Interviewer: The target is S-adenosylmethionine decarboxylase proenzyme from a candidate division WOR-3 bacterium.

Target sequence: MADVYIRPKKTVHIVADFYGVKRDIISEVKKVKKILREAIEKAKLSIVGSRFFQFNPHGVTGIFLLKESHISIHTWPEYGYCAVDIFTCKDDKSALVAYDYLLKKLNPKKVKKRIMIREIWKK

Starting binder: GRSPRARYKELLEAVKNGEFDDDIEDDNPKDKKALIRDFLLAAYAAFSSELDEELLEALESILEEIDQQ

Co-folded model of the target and the binder:
Amino acid sequence: MADVYIRPKKTVHIVADFYGVKRDIISEVKKVKKILREAIEKAKLSIVGSRFFQFNPHGVTGIFLLKESHISIHTWPEYGYCAVDIFTCKDDKSALVAYDYLLKKLNPKKVKKRIMIREIWKK
Amino acid sequence: GRSPRARYKELLEAVKNGEFDDDIEDDNPKDKKALIRDFLLAAYAAFSSELDEELLEALESILEEIDQQ
Repeated sequence: MADVYIRPKKTVHIVADFYGVKRDIISEVKKVKKILREAIEKAKLSIVGSRFFQFNPHGVTGIFLLKESHISIHTWPEYGYCAVDIFTCKDDKSALVAYDYLLKKLNPKKVKKRIMIREIWKK
Repeated sequence: GRSPRARYKELLEAVKNGEFDDDIEDDNPKDKKALIRDFLLAAYAAFSSELDEELLEALESILEEIDQQ
């Protein structure tokens, strides 16, 4: 007999504000996209695609769409600020791995972070 | 610096006319529509407290057009 049919699913949503980030690492799509891709690879998440937009004269908004997740970032180099959003349905550790990588590479002076965990299959 | 509202408005207009850096691992039209949709929704969710009903209506209109393609 199949076990209860499905293990409980959890979703993890990390919403973080990074302050005091160096302007040059968040100004242009190429650098920001590379950093996010590295975080995704470190977390062993599978990429479906990405869309990034370059603001003039600087600033980035972008998303990686993943099989069971997404990661988005919005940067204001003029304020040294990034808004980072990580959502995953895969497990509770992959989002934290990606987050920790972004924290290391972006090296903000101050962080405000909120983590939401939801469980879909409650009995 | 540019406000979240001004940036979001620019993103909505760029969907039709702007240049994006896009990658899609499989050449799948469904995944491309999902990417555009998720891009706009993620940007909206990040700054929704600073956005107004005008931009929400514009977003809904664009999403409807994407679904019809």

All structures and outcomes here come from computation, not laboratory measurement.

The first candidate is F20→Q + A43→L. Binder F20 rests against target R51 and F53, while A43 grazes target T61 and H74. What happens?

Designer: Predicted affinity falls sharply, and no reliable bound arrangement emerges. Losing the aromatic ring or crowding position 43 could be responsible. The starting binder remains the parent, the design that the next swaps are made on.

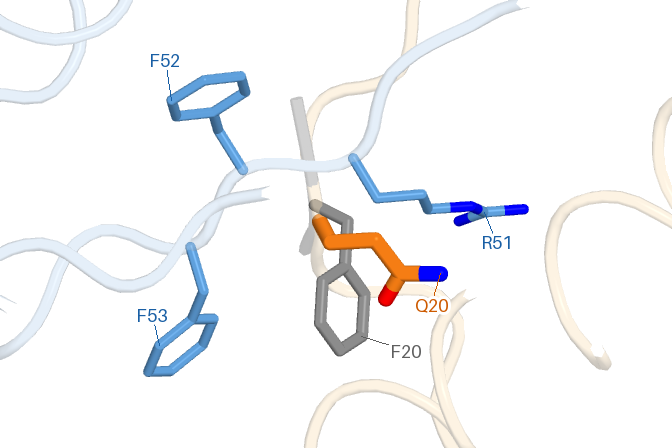
F20→Q near target R51, F52 and F53, with the old side chain gray, the new one orange and target residues blue. The close-ups each come from a single predicted structure, whose polar contacts are dashed; only those that persist from model to model count as bonds in the text.

Interviewer: What about R2→I + D22→E? Binder R2 makes backbone hydrogen bonds to target W76 and E78, and D22 forms a salt bridge with target R51.

Designer: This is expected to be a much weaker binder. Its placement is uncertain, so contacts cannot show which swap matters.

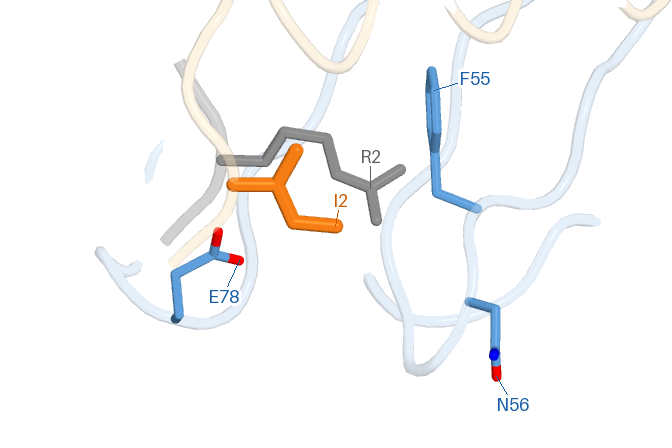
R2→I near target F55, N56 and E78.

Interviewer: In the binder's second helix, L35 lies against target G49, S50 and R51, and F39 against target R51, T61, G62 and I63. How does L35→Y + F39→M fare?

Designer: Predicted affinity drops steeply, with no dependable model of the complex. Tyrosine may be too bulky against the target's strands, or methionine may poorly replace a flat ring.

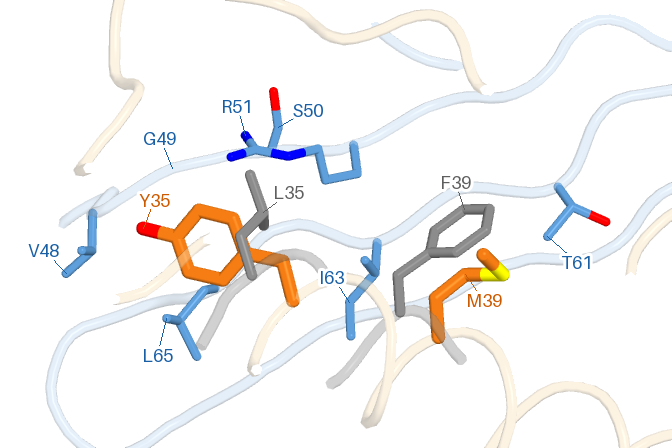
L35→Y + F39→M beside target G49, S50, R51, T61 and I63.

Interviewer: And R7→L + D22→Q? Binder R7 touches target F55 and W76 and hydrogen-bonds to T61 and the backbones of V60 and T75. Binder D22 pairs with target R51.

Designer: Modelled binding is far weaker, and the binder's position is unresolved. Leucine cannot make arginine's side-chain hydrogen bonds and glutamine lacks aspartate's charge, so either could contribute.

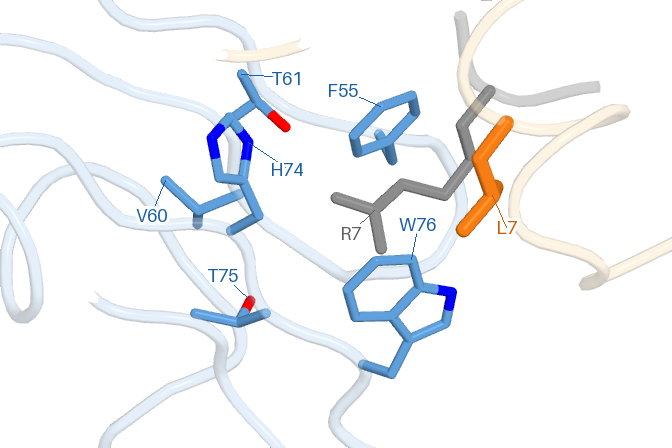
R7→L among target F55, V60, T61, T75 and W76.

Interviewer: Binder F47 sits against target H74 and W76. What does F47→Y do?

Designer: Predicted affinity is essentially unchanged, so the parent stays. Tyrosine keeps those contacts and hydrogen-bonds to target T61, but binder R7 loses its bonds to target T61 and V60. The gain and losses may cancel.

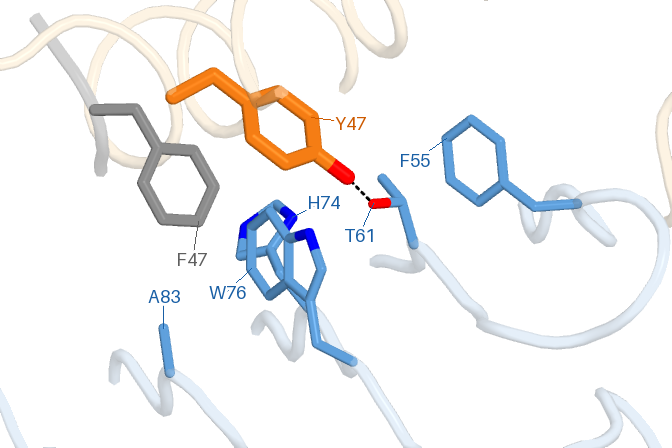
F47→Y beside target T61, H74 and W76.

Interviewer: How about A14→I, where the binder's first helix meets target F53?

Designer: A much weaker binder is expected, with no convincing placement. The branched side chain probably needs more room than this spot offers.

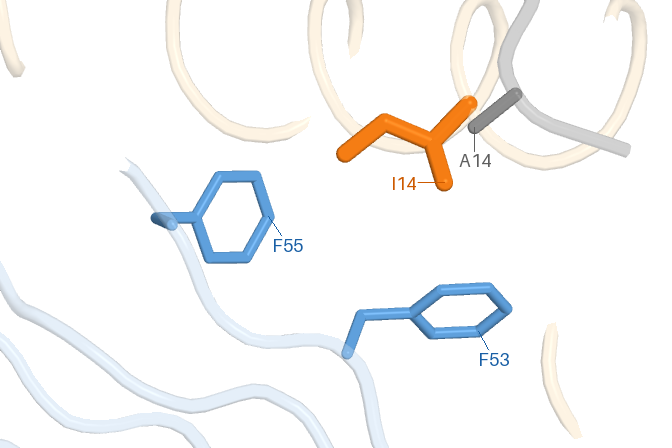
A14→I near target F53 and F55.

Interviewer: Take I24→M + L35→F. Binder I24 brushes target V48 and G49, and L35 covers target G49 through R51.

Designer: There is a large fall in predicted affinity, and the geometry is uncertain. A ring at 35 is again a suspect, though the accompanying swap could also be responsible.

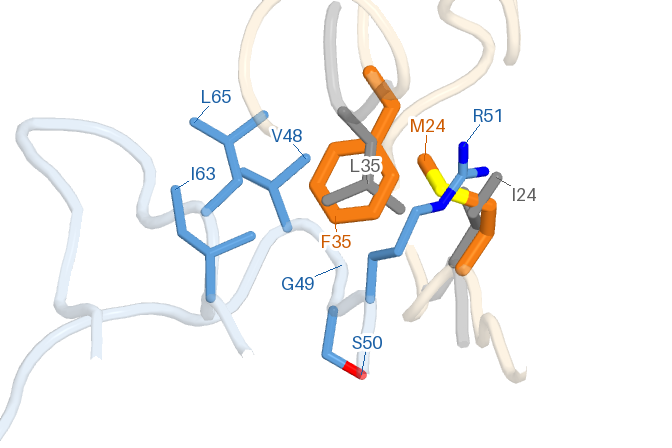
I24→M + L35→F along target V48, G49, S50 and R51.

Interviewer: Binder D31, in the second helix, contacts target V48. What comes of D31→L?

Designer: Predicted affinity rises, and this candidate becomes the parent. Leucine only skims target V48 and L65, so added packing hardly explains it. Removing a charge beside hydrophobic residues may lower the cost of displacing water.

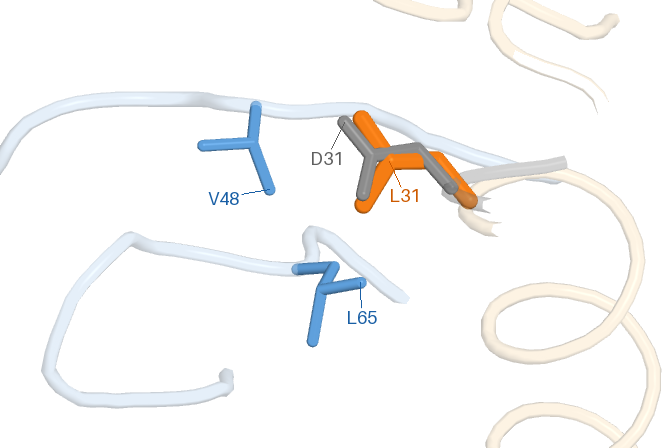
D31→L beside target V48 and L65.

Interviewer: What does R2→Q do, at the binder loop position bonded to target W76 and E78?

Designer: Computed affinity holds about level, and the swap is not kept. Both backbone hydrogen bonds persist, suggesting that they do not need arginine's side chain.

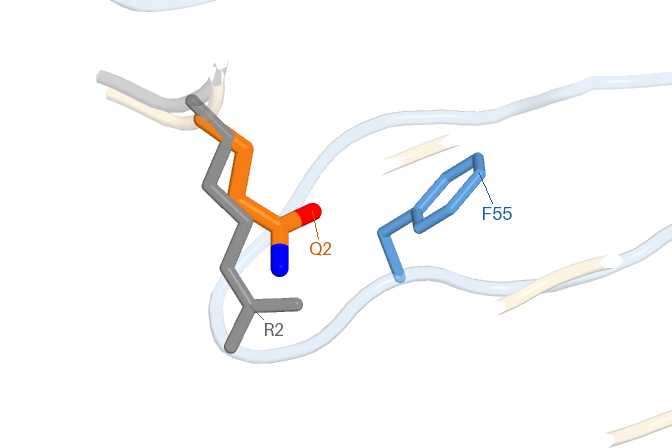
R2→Q near target F55.

Interviewer: Binder A42 makes only glancing contact with target I63, S72 and H74. What about A42→Y?

Designer: It is expected to bind far more weakly. Tyrosine meets target I63 and H70 and hydrogen-bonds to H70, but binder D21 loses its packing against target F52, and binder F39 against target G62. The ring may nudge the binder out of position.

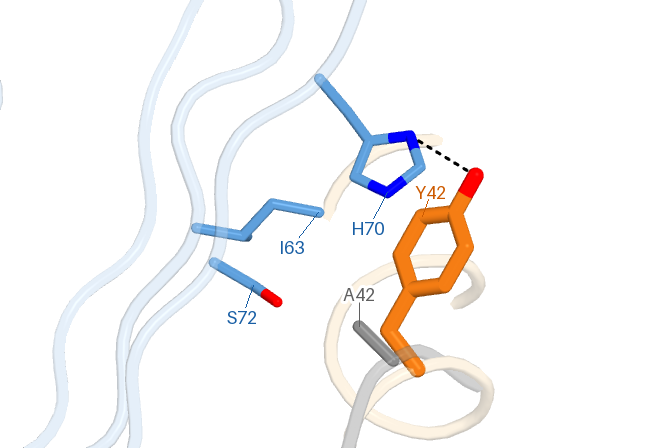
A42→Y among target I63, H70 and S72.

Interviewer: Now V15→T + D22→E. Binder V15 has no consistent target contact, while D22 lies against target R51 in a salt bridge.

Designer: This is expected to be a stronger binder, and both swaps join the parent. Binder T15 lightly touches target R51, and E22 keeps the salt bridge without the packing. Binder D21 shifts its packing from target F52 to K33. Glutamate's reach or threonine's polarity may help, but neither is isolated. In hindsight, R2→I looks the likelier problem in the earlier pairing with D22→E.

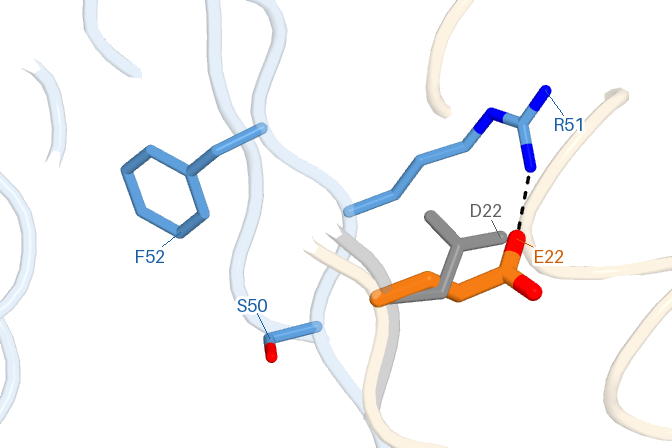
D22→E beside target S50, R51 and F52.

Interviewer: How does L11→V + F47→Y compare? Binder L11 contacts target F53, F55 and T61, and F47 contacts target H74 and W76.

Designer: Predicted affinity falls. Tyrosine again adds a hydrogen bond to target T61, while the shorter valine keeps both phenylalanine contacts but no longer reaches T61. Since F47→Y alone was neutral on an earlier parent, valine is the likelier cause.

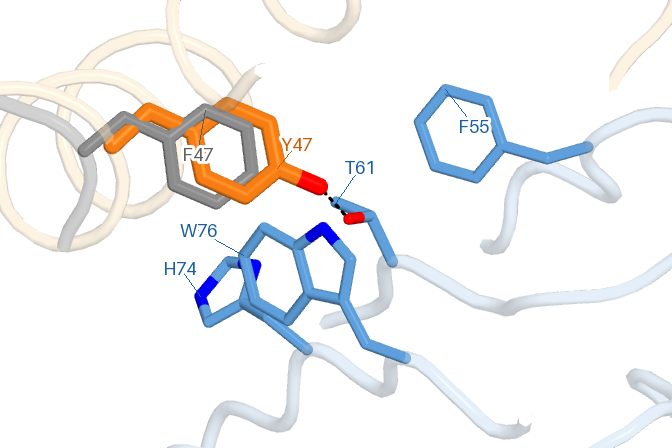
F47→Y near target F55, T61, H74 and W76.

Interviewer: And F20→E + E22→D? Binder F20 leans on target R51 and F53, and E22 pairs with that same arginine.

Designer: Modelled affinity falls a long way. Both acids form salt bridges with target R51, and E20 still touches target F53. However, binder E10 loses its packing against F53, and binder D21 against target V29 and K33. An extra charge pair may not replace a ring, though reverting position 22 could also cost something.

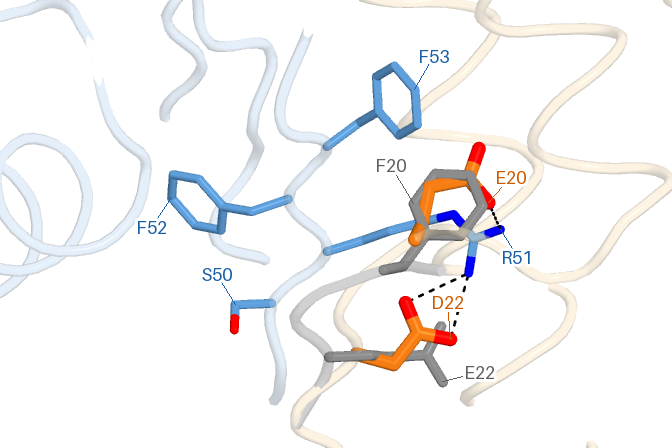
F20→E + E22→D beside target S50, R51, F52 and F53.

Interviewer: Consider D21→A + L35→F. Binder D21 touches target V29, forms a salt bridge with K33 and bonds backbone to backbone with F52. Binder L35 lies over target G49 through R51.

Designer: The prediction is a far weaker binder with no settled position. Alanine gives up the charge pair, and phenylalanine may crowd the target strand, but their effects cannot be separated.

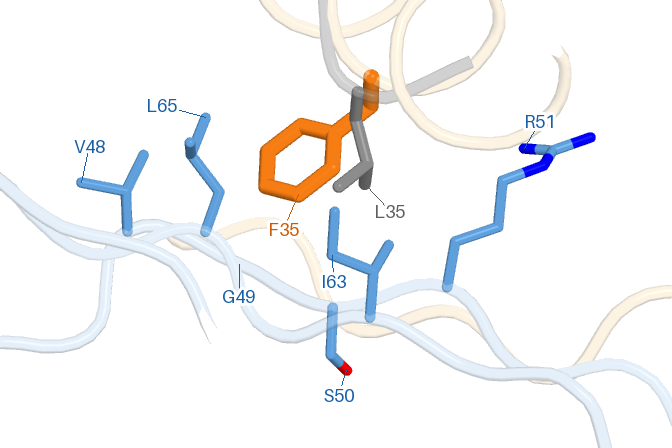
L35→F near target G49, S50, R51, I63 and L65.

Interviewer: What follows from R7→P + E22→G? Binder R7 touches target F55 and W76 and bonds to the V60 and T75 backbones, while E22 pairs with target R51.

Designer: Predicted affinity plunges, leaving no trustworthy complex. Beyond removing both charged side chains, proline could distort the binder's helix and glycine loosen its strand.

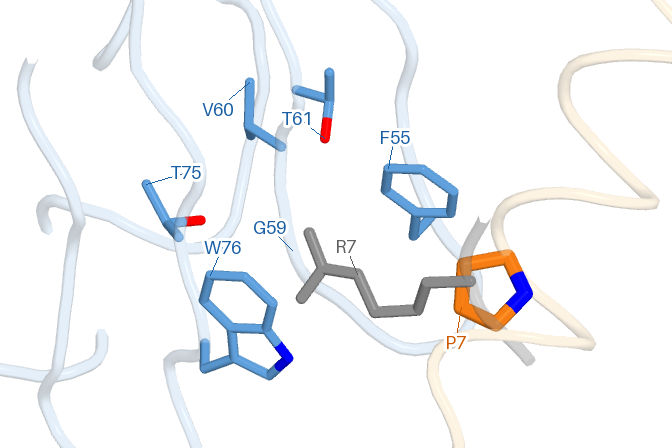
R7→P among target F55, V60, T61, T75 and W76.

Interviewer: What about E22→K alone, at the binder's salt bridge to target R51?

Designer: Much weaker binding is expected. Lysine puts a positive charge beside R51, and backbone bonds vanish between binder D23 and target S50, and binder E25 and target V48. Repulsion probably pries the strands apart, despite new contacts from binder D23 to target R37 and binder L35 to target L65.

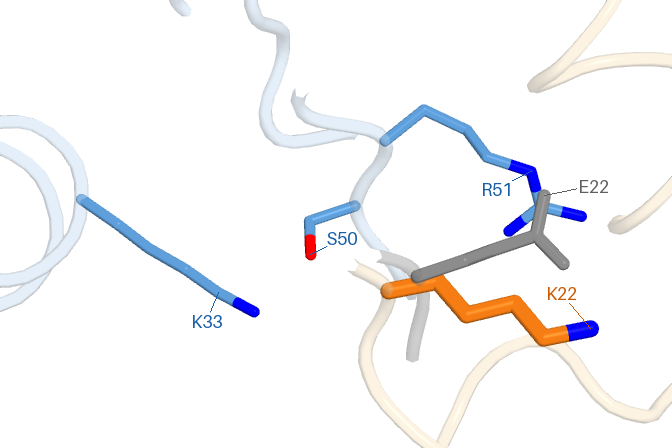
E22→K near target K33, S50 and R51.

Interviewer: And R2→Y + A43→V? Binder R2 has its backbone bonds to target W76 and E78, and A43 just reaches target T61 and H74.

Designer: Computed affinity falls heavily. Tyrosine preserves the backbone bonds, while valine settles against target H74 and binder A46 loses that contact. Extra bulk at 43 may lift the helix, though tyrosine cannot be ruled out.

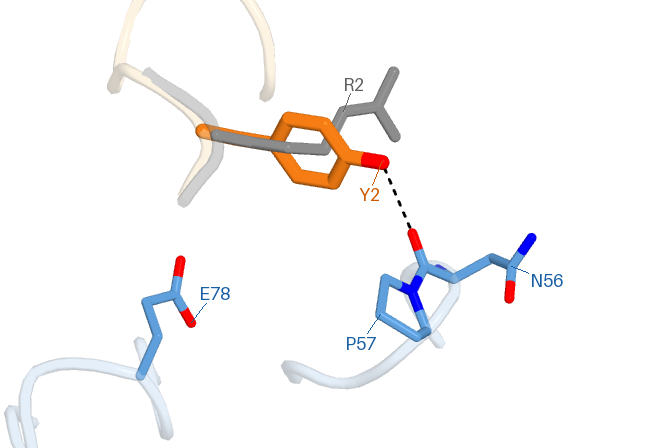
R2→Y beside target N56, P57 and E78.

Interviewer: Which design comes out best?

Designer: The one carrying V15→T + D22→E + D31→L, whose predicted affinity is far above the starting binder's and whose interface is modelled with confidence.

Final binder: GRSPRARYKELLEATKNGEFDEDIEDDNPKLKKALIRDFLLAAYAAFSSELDEELLEALESILEEIDQQ

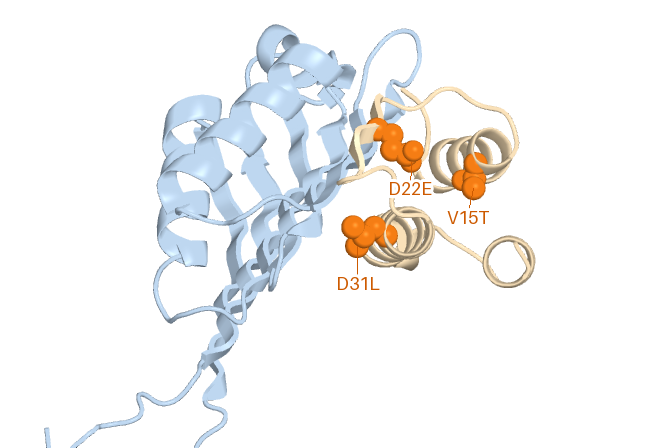
The whole final complex, with the target pale blue, the binder pale orange and the side chains from V15→T + D22→E + D31→L as orange spheres.

Interviewer: What does this target want from a binder?

Designer: The predictions favor an acidic strand at binder positions 21 to 23, paired with the target's backbone and facing its K33 and R51. They favor glutamate at 22 together with threonine at 15, and leucine over aspartate at 31.

In the modelled interface, binder R7 supplies hydrogen bonds to the target backbone. Hydrophobic binder residues L11, F20, L35, F39 and F47 cover the target's strands around R51, F53, F55, I63 and W76, although most of these positions changed only in paired swaps.

The predictions disfavor a positive charge at binder position 22 and bulky replacements for A14 and A42. Less certainly, they argue against enlarging A43, shortening L11, replacing R7 or F20, or placing a ring at 35. A new hydrogen bond or salt bridge brings no predicted gain in the candidates that add one while losing contacts elsewhere.